The target is a putative stress protein (general stress protein 26) from Alphaproteobacteria.

Target sequence: MAAPTKETIAEAMRELDICMMTTTGDGGWMVSRPMSNNAQVDWDGDNWFFSRPDTRKMRDIQRDPRVTLDFEGDGTWITIRGEAKVHTDAELMREHWTPDIETWFGGDLDPDKVRLIQVEAVEAEIYGRDEGIVKMS

Starting minibinder sequence: SIFFFDFDEFKQHPELVLLVDPEQLKKFLEAMLFRVARVHGLSPEKVQEFQDMINEAIELFKQGDEKGVEVVKEIIELLESQ

Here is the predicted structure of the unmutated complex.
Amino acid sequence: MAAPTKETIAEAMRELDICMMTTTGDGGWMVSRPMSNNAQVDWDGDNWFFSRPDTRKMRDIQRDPRVTLDFEGDGTWITIRGEAKVHTDAELMREHWTPDIETWFGGDLDPDKVRLIQVEAVEAEIYGRDEGIVKMS
Amino acid sequence: SIFFFDFDEFKQHPELVLLVDPEQLKKFLEAMLFRVARVHGLSPEKVQEFQDMINEAIELFKQGDEKGVEVVKEIIELLESQ
Repeated sequence: MAAPTKETIAEAMRELDICMMTTTGDGGWMVSRPMSNNAQVDWDGDNWFFSRPDTRKMRDIQRDPRVTLDFEGDGTWITIRGEAKVHTDAELMREHWTPDIETWFGGDLDPDKVRLIQVEAVEAEIYGRDEGIVKMS
Repeated sequence: SIFFFDFDEFKQHPELVLLVDPEQLKKFLEAMLFRVARVHGLSPEKVQEFQDMINEAIELFKQGDEKGVEVVKEIIELLESQ
């Protein structure tokens, strides 16, 4: 079996809608919550999420940018170990703004009321149909 | 109905679940249940109790009954107490 590649991860992720995002909480406790993968069909090493500024995940990321994203479905598991970058730039936000996200936030993009989280993968690991580690740097 | 969900946001704005497609909401609630069951070793009987509550909430949402929001709140509070 050939070692997995970035494309292996991207193809598998295309079929998985939901991930668990894990952050480092207060006192170093790990905290997780389900998140939409926002229908990202061409994973390139980054996962993009919108969040209101006043949430646990945002406080955690500002304190410690290391996150994991865990995808599971149909006998496949993917773990992304990454670093979160928080963006406030409106032009970048518009590139990722979708009708579902607009509905969730109650209207047109307001750059002061949202944050854009870029999770930049350091490595990805896959289990099940394919197996192995892909280092992104 | 929309296919976006951010679980942290729900605690502050529980009414947002009314916007989520019911089948997508079911997937998010089941993901939380199965994670809690795995981490805290829930009995099969307890898992079934939560699954029944999830199904009840989803049926309420499919009927347009906003009481489903209260059922979802209860599910999350109970899961967090495990």

All structures and binding outcomes described here are computed, not measured.

The first variant, F3K, is predicted to be a better binder than the start. In the N-terminal loop, the binder's F3 backbone hydrogen-bonds to target S36 and D100, whereas K3 keeps only the D100 bond. Binder D8 also loses its salt bridge to target R33, so the contacts do not explain the gain. F3K becomes the current lead.

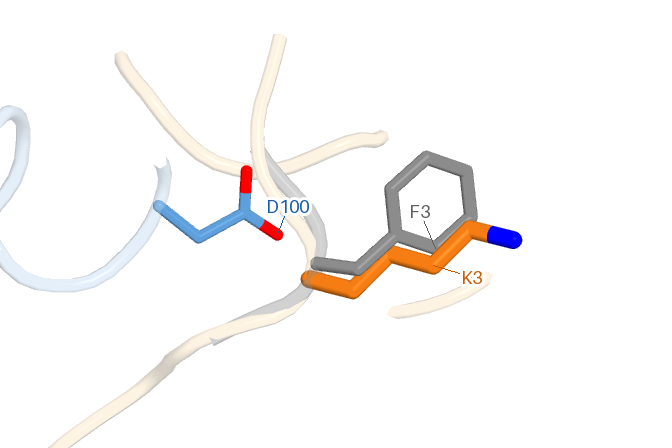
F3K beside target D100, with the old side chain in gray, the new one in orange and target residues in blue. In every panel, a dashed line is a polar contact in that particular model; the text counts only contacts that most of the models share.

For Q24N+K27V, the computed verdict is a large loss. Both swaps lie in the binder's third helix, where Q24 hydrogen-bonds to target D17 and K27 rests against target I18. Shorter side chains may fail to reach these partners, but the variant has no reliable pose to confirm this and is dropped.

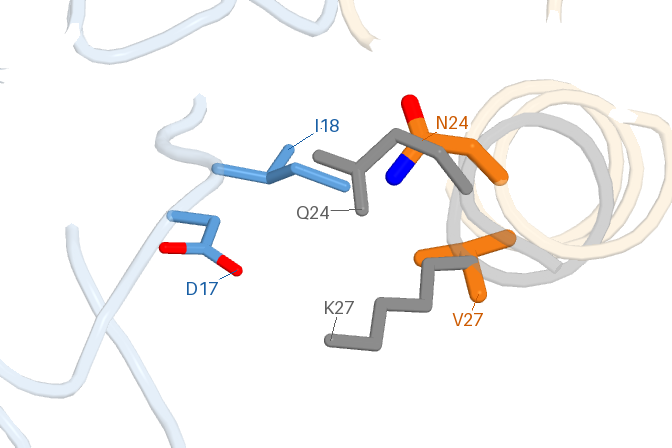
Q24N+K27V near target D17 and I18.

F4M+L19V is expected to bind more loosely than the current lead. The binder's F4 ring lies against target S36, I101 and W104, of which methionine retains only W104. In the binder's second helix, valine gives up the contact of L19 with target T103. Either loss of packing could be responsible, and neither swap is kept.

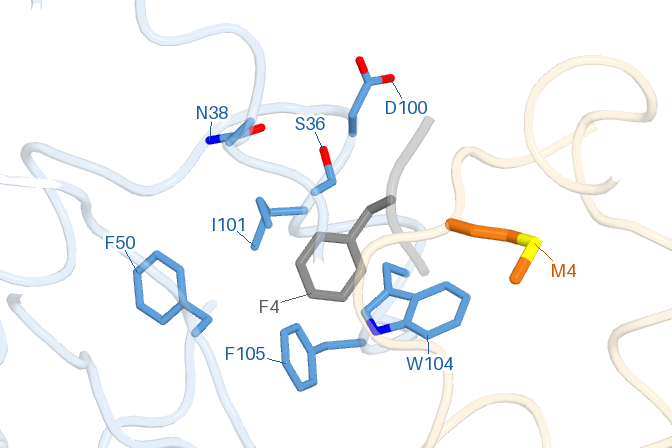
F4M among target S36, F50, I101, W104 and F105.

With I2E, predicted binding weakens sharply. Binder I2 nestles against target D100, T103 and W104, while the glutamate variant cannot be placed with confidence. A carboxylate plausibly sacrifices nonpolar contact and is repelled by D100. Isoleucine stays.

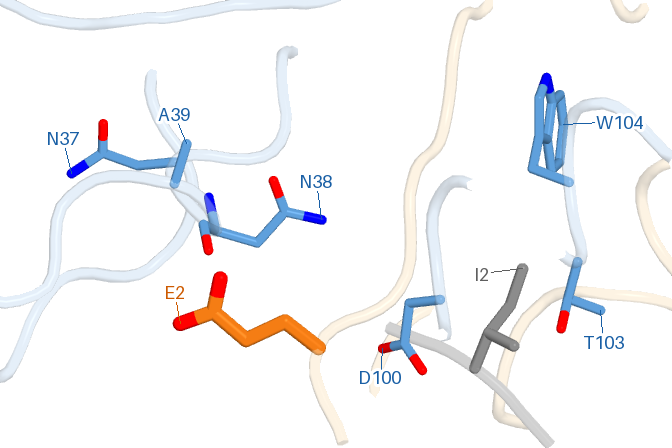
I2E laid onto the earlier pose, near target D100, T103 and W104.

Predicted affinity after F5A+Q24H is improved. Binder A5 still touches target W104 and adds a backbone hydrogen bond to target S36. Binder H24 trades the glutamine's bond to target D17 for one to S36, and lies against target D17 and I18. Binder F10 also reaches W104. The contributions cannot be separated, and both swaps enter the current lead.

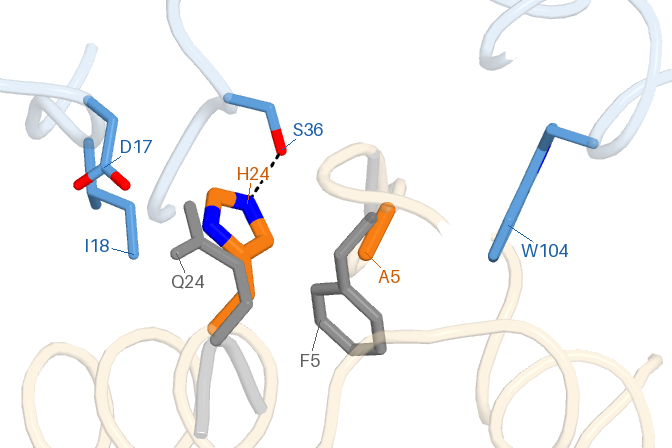
F5A+Q24H with target D17, I18, S36 and W104.

D8T+F28L is modelled as a much worse binder, with no dependable pose. In the binder's first helix, D8 holds target K57 through a salt bridge and a hydrogen bond to its backbone. In the third, F28 spans target I18, P34, M35 and S36. Threonine removes the charge and leucine offers less surface, so either could matter. The pair is discarded.

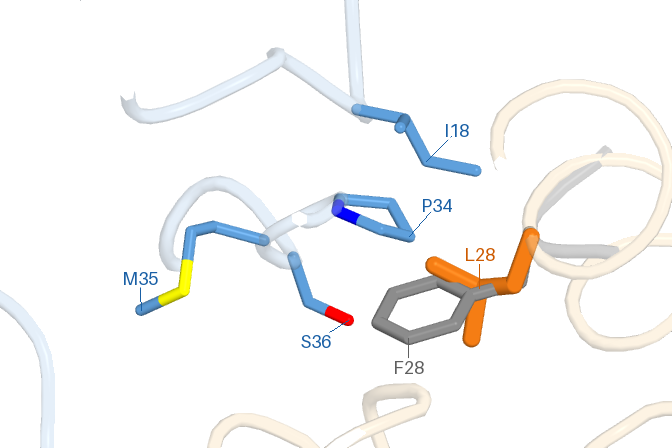
F28L laid onto the earlier pose, against target I18, P34, M35 and S36.

The computed verdict on F4I+M32L is a heavy loss, and the current lead stands. Binder F4 now sits among target I101, W104 and F105, while M32 in the third helix touches target P34. A branched side chain may fit the aromatic surroundings of position 4 less well than a ring, but the pose is uncertain and M32L may share the blame.

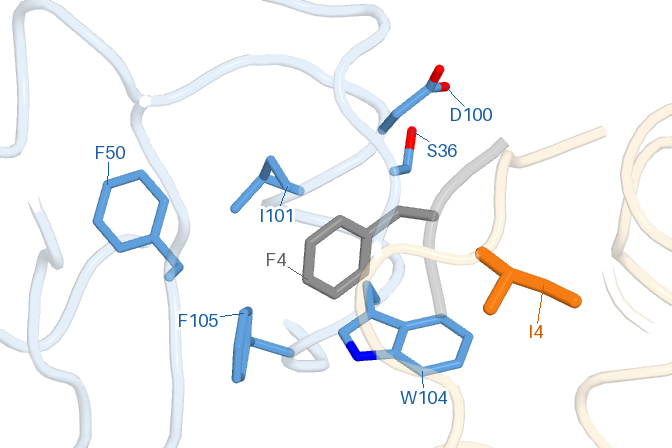
F4I among target S36, F50, I101, W104 and F105.

I2V is expected to bind far more loosely than the current lead and is set aside. Valine is only one carbon smaller, yet no trustworthy pose emerges. This suggests that the patch formed by target D100, T103 and W104 requires a particular reach as well as a nonpolar partner.

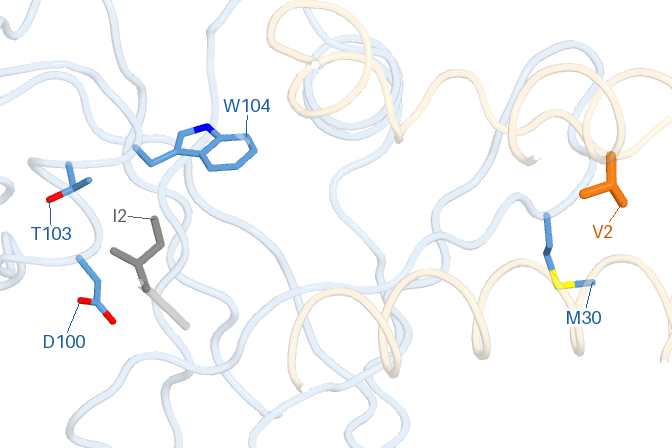
I2V laid onto the earlier pose, near target D100, T103 and W104.

With F4R+H24M, modelled binding weakens greatly. Binder R4 still meets target I101 and W104 and hydrogen-bonds to target N38, but it leaves target F105 and brings a charge into largely nonpolar surroundings. Binder M24 retains target I18 while losing the D17 contact and the S36 hydrogen bond. Both changes may be costly, and neither is carried forward.

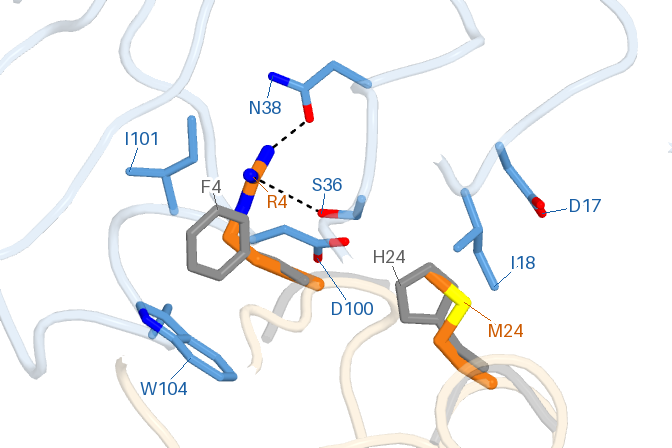
F4R+H24M with target D17, I18, S36, N38, I101 and W104.

Predicted affinity after D6S+F28E is greatly reduced, and the binder's placement is uncertain. Serine removes the charge that pairs the binder's loop residue D6 with target K57, while glutamate puts a charge where binder F28 covers target I18, P34 and M35. Either could explain the result, and neither is kept.

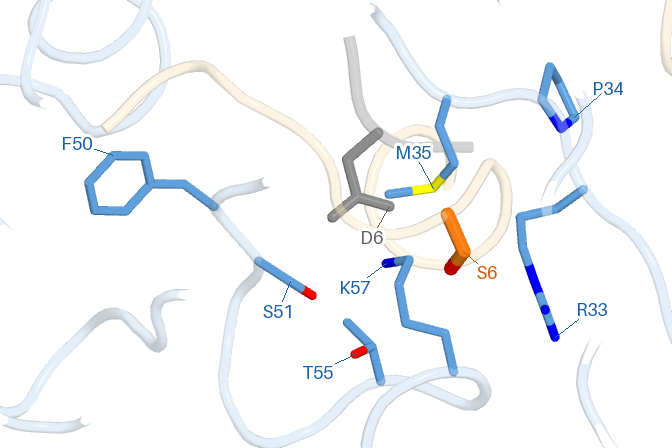
D6S laid onto the earlier pose, near target M35, S51, T55 and K57.

R35H is predicted to be a far worse binder. Histidine at this third-helix position touches target M20 and S32, as arginine does, so local contacts offer no explanation. Farther away, binder F4 shifts from target I101 and F105 toward P34, M35 and S36, and binder A5 loses its bond to S36. That rearrangement may underlie the loss. The current lead is unchanged.

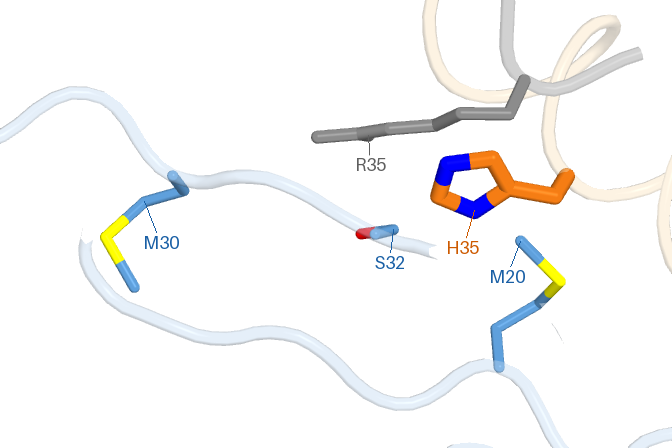
R35H beside target M20, M30 and S32.

For F4Y+F7W, the computed verdict is a gain. Binder Y4 keeps a ring against target I101 and W104 and adds a hydrogen bond to the backbone of target F50, presumably through its hydroxyl. In the binder's first helix, the larger W7 covers target R33 as well as P34. Either may help, and both join the current lead.

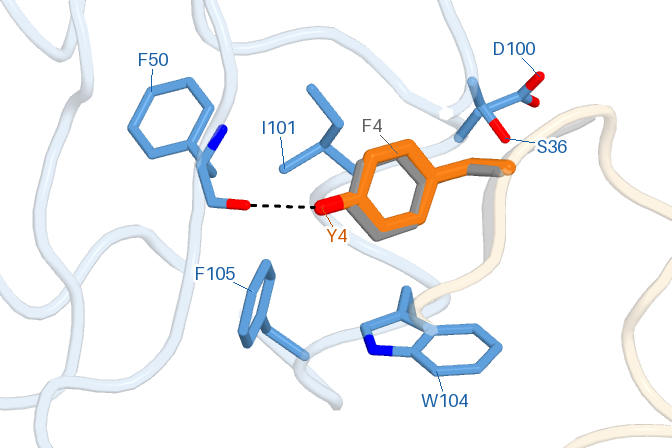
F4Y among target S36, F50, I101 and W104.

K3T is expected to bind on par with the current lead. Threonine makes the same backbone hydrogen bond to target D100, consistent with a position that works mainly through its main chain. Lysine is retained.

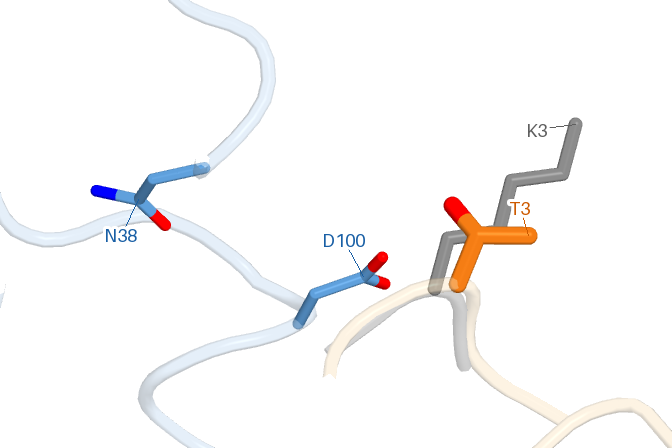
K3T near target N38 and D100.

With F34R+R35H, predicted binding improves. In the binder's third helix, F34 has no lasting target contact, whereas R34 forms a salt bridge with target E72, as binder R38 now does too. Binder H35 stays against target M20 and S32 but loses the hydrogen bond to S32. Given the poor result of R35H alone, the salt bridges are a plausible cause, although that variant had a different background. Both swaps are carried forward.

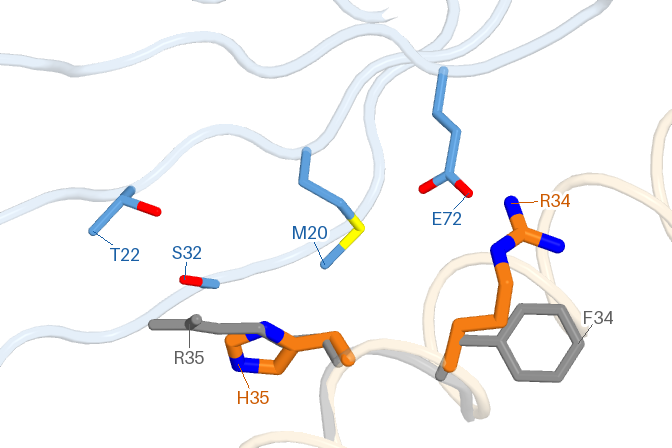
F34R+R35H with target M20, T22, S32 and E72.

Predicted affinity after H24N is reduced. Asparagine only grazes target I18 and S36, giving up the histidine's hydrogen bond, and binder K27 loses its salt bridge to target D17. The smaller side chain seems unable to support this network, so histidine stays.

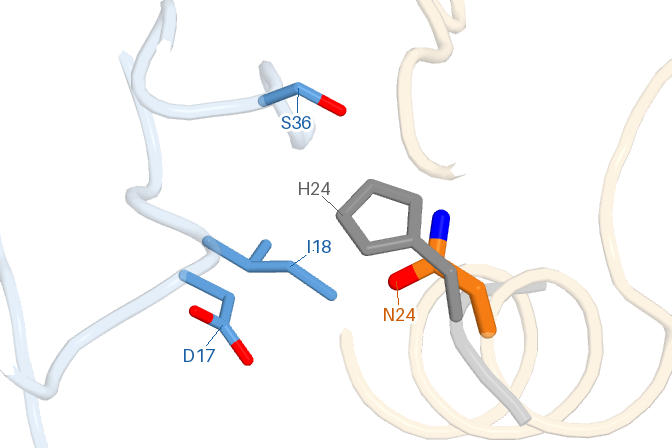
H24N near target D17, I18 and S36.

K27L+A31G is modelled as a much worse binder, with an unresolved pose, and is rejected. Leucine cannot replace the salt bridge from binder K27 to target D17. Glycine removes a methyl group that brushes target I18, M20 and P34, and may also destabilize the third helix.

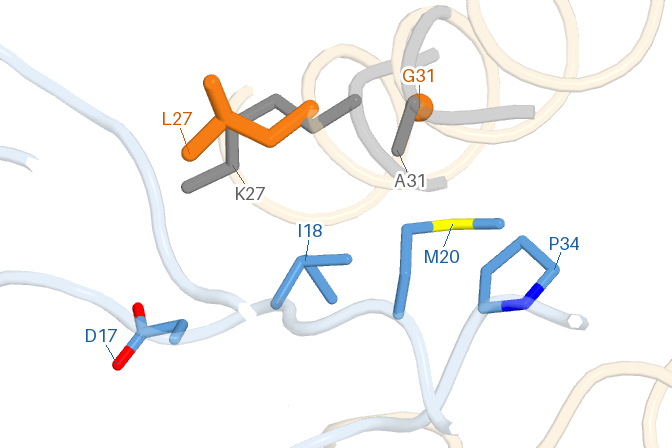
K27L+A31G with target D17, I18, M20 and P34.

The computed verdict on I2Y is a large loss. Tyrosine gains a backbone hydrogen bond to target D100 but abandons target T103 and W104, suggesting that its ring does not fit where isoleucine does. The current lead keeps I2.

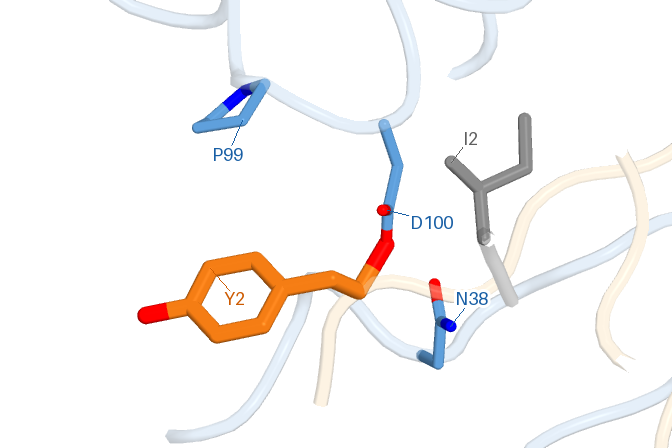
I2Y near target N38, P99 and D100, with the old binder laid onto the new pose.

L16F+F28L is expected to bind about as well as the current lead and is not adopted. In the second helix, binder F16 preserves the contact with target W104, while binder L28 keeps target I18 and P34 but loses M35. Leucine is thus tolerated here, which points tentatively to D8T as the cause of the earlier D8T+F28L loss.

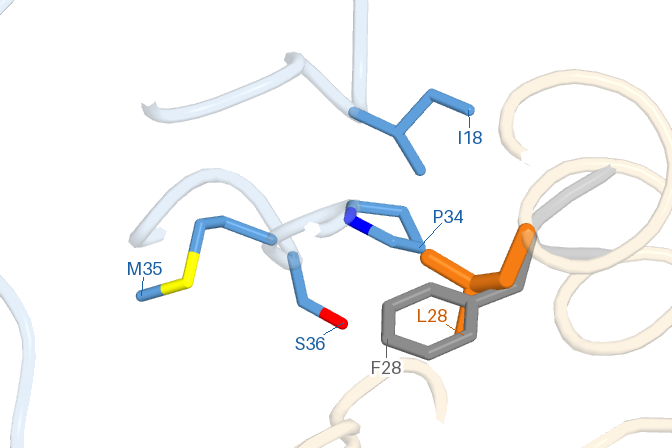
F28L against target I18, P34, M35 and S36.

The best design overall carries F3K+F4Y+F5A+F7W+Q24H+F34R+R35H. It has a confidently modelled interface and is predicted to bind far better than the start.

Final sequence: SIKYADWDEFKQHPELVLLVDPEHLKKFLEAMLRHVARVHGLSPEKVQEFQDMINEAIELFKQGDEKGVEVVKEIIELLESQ

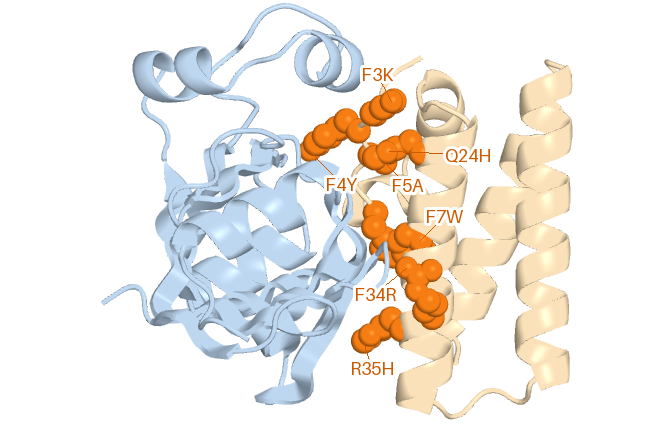
The final complex, with the target in pale blue, the binder in pale orange and side chains that differ from the start as orange spheres.

The predictions favor a binder that surrounds target W104 with closely fitting side chains: isoleucine at position 2 and an aromatic ring at 4, supported by A5, F10, L16 and L19. Tyrosine at 4 does best, though it is tested only together with W7. Along the binder's third helix, the predictions favor histidine at 24 and a nonpolar residue at 28 over target I18 and P34. Complementary charges complete the interface, with binder D6 and D8 facing target K57, E9 facing target R52, K27 facing target D17, and R34 and R38 facing target E72. The predictions argue against resizing position 2, placing charges at 2, 4 or 28, shortening 24, removing salt-bridge partners, or introducing H35 without the accompanying swaps.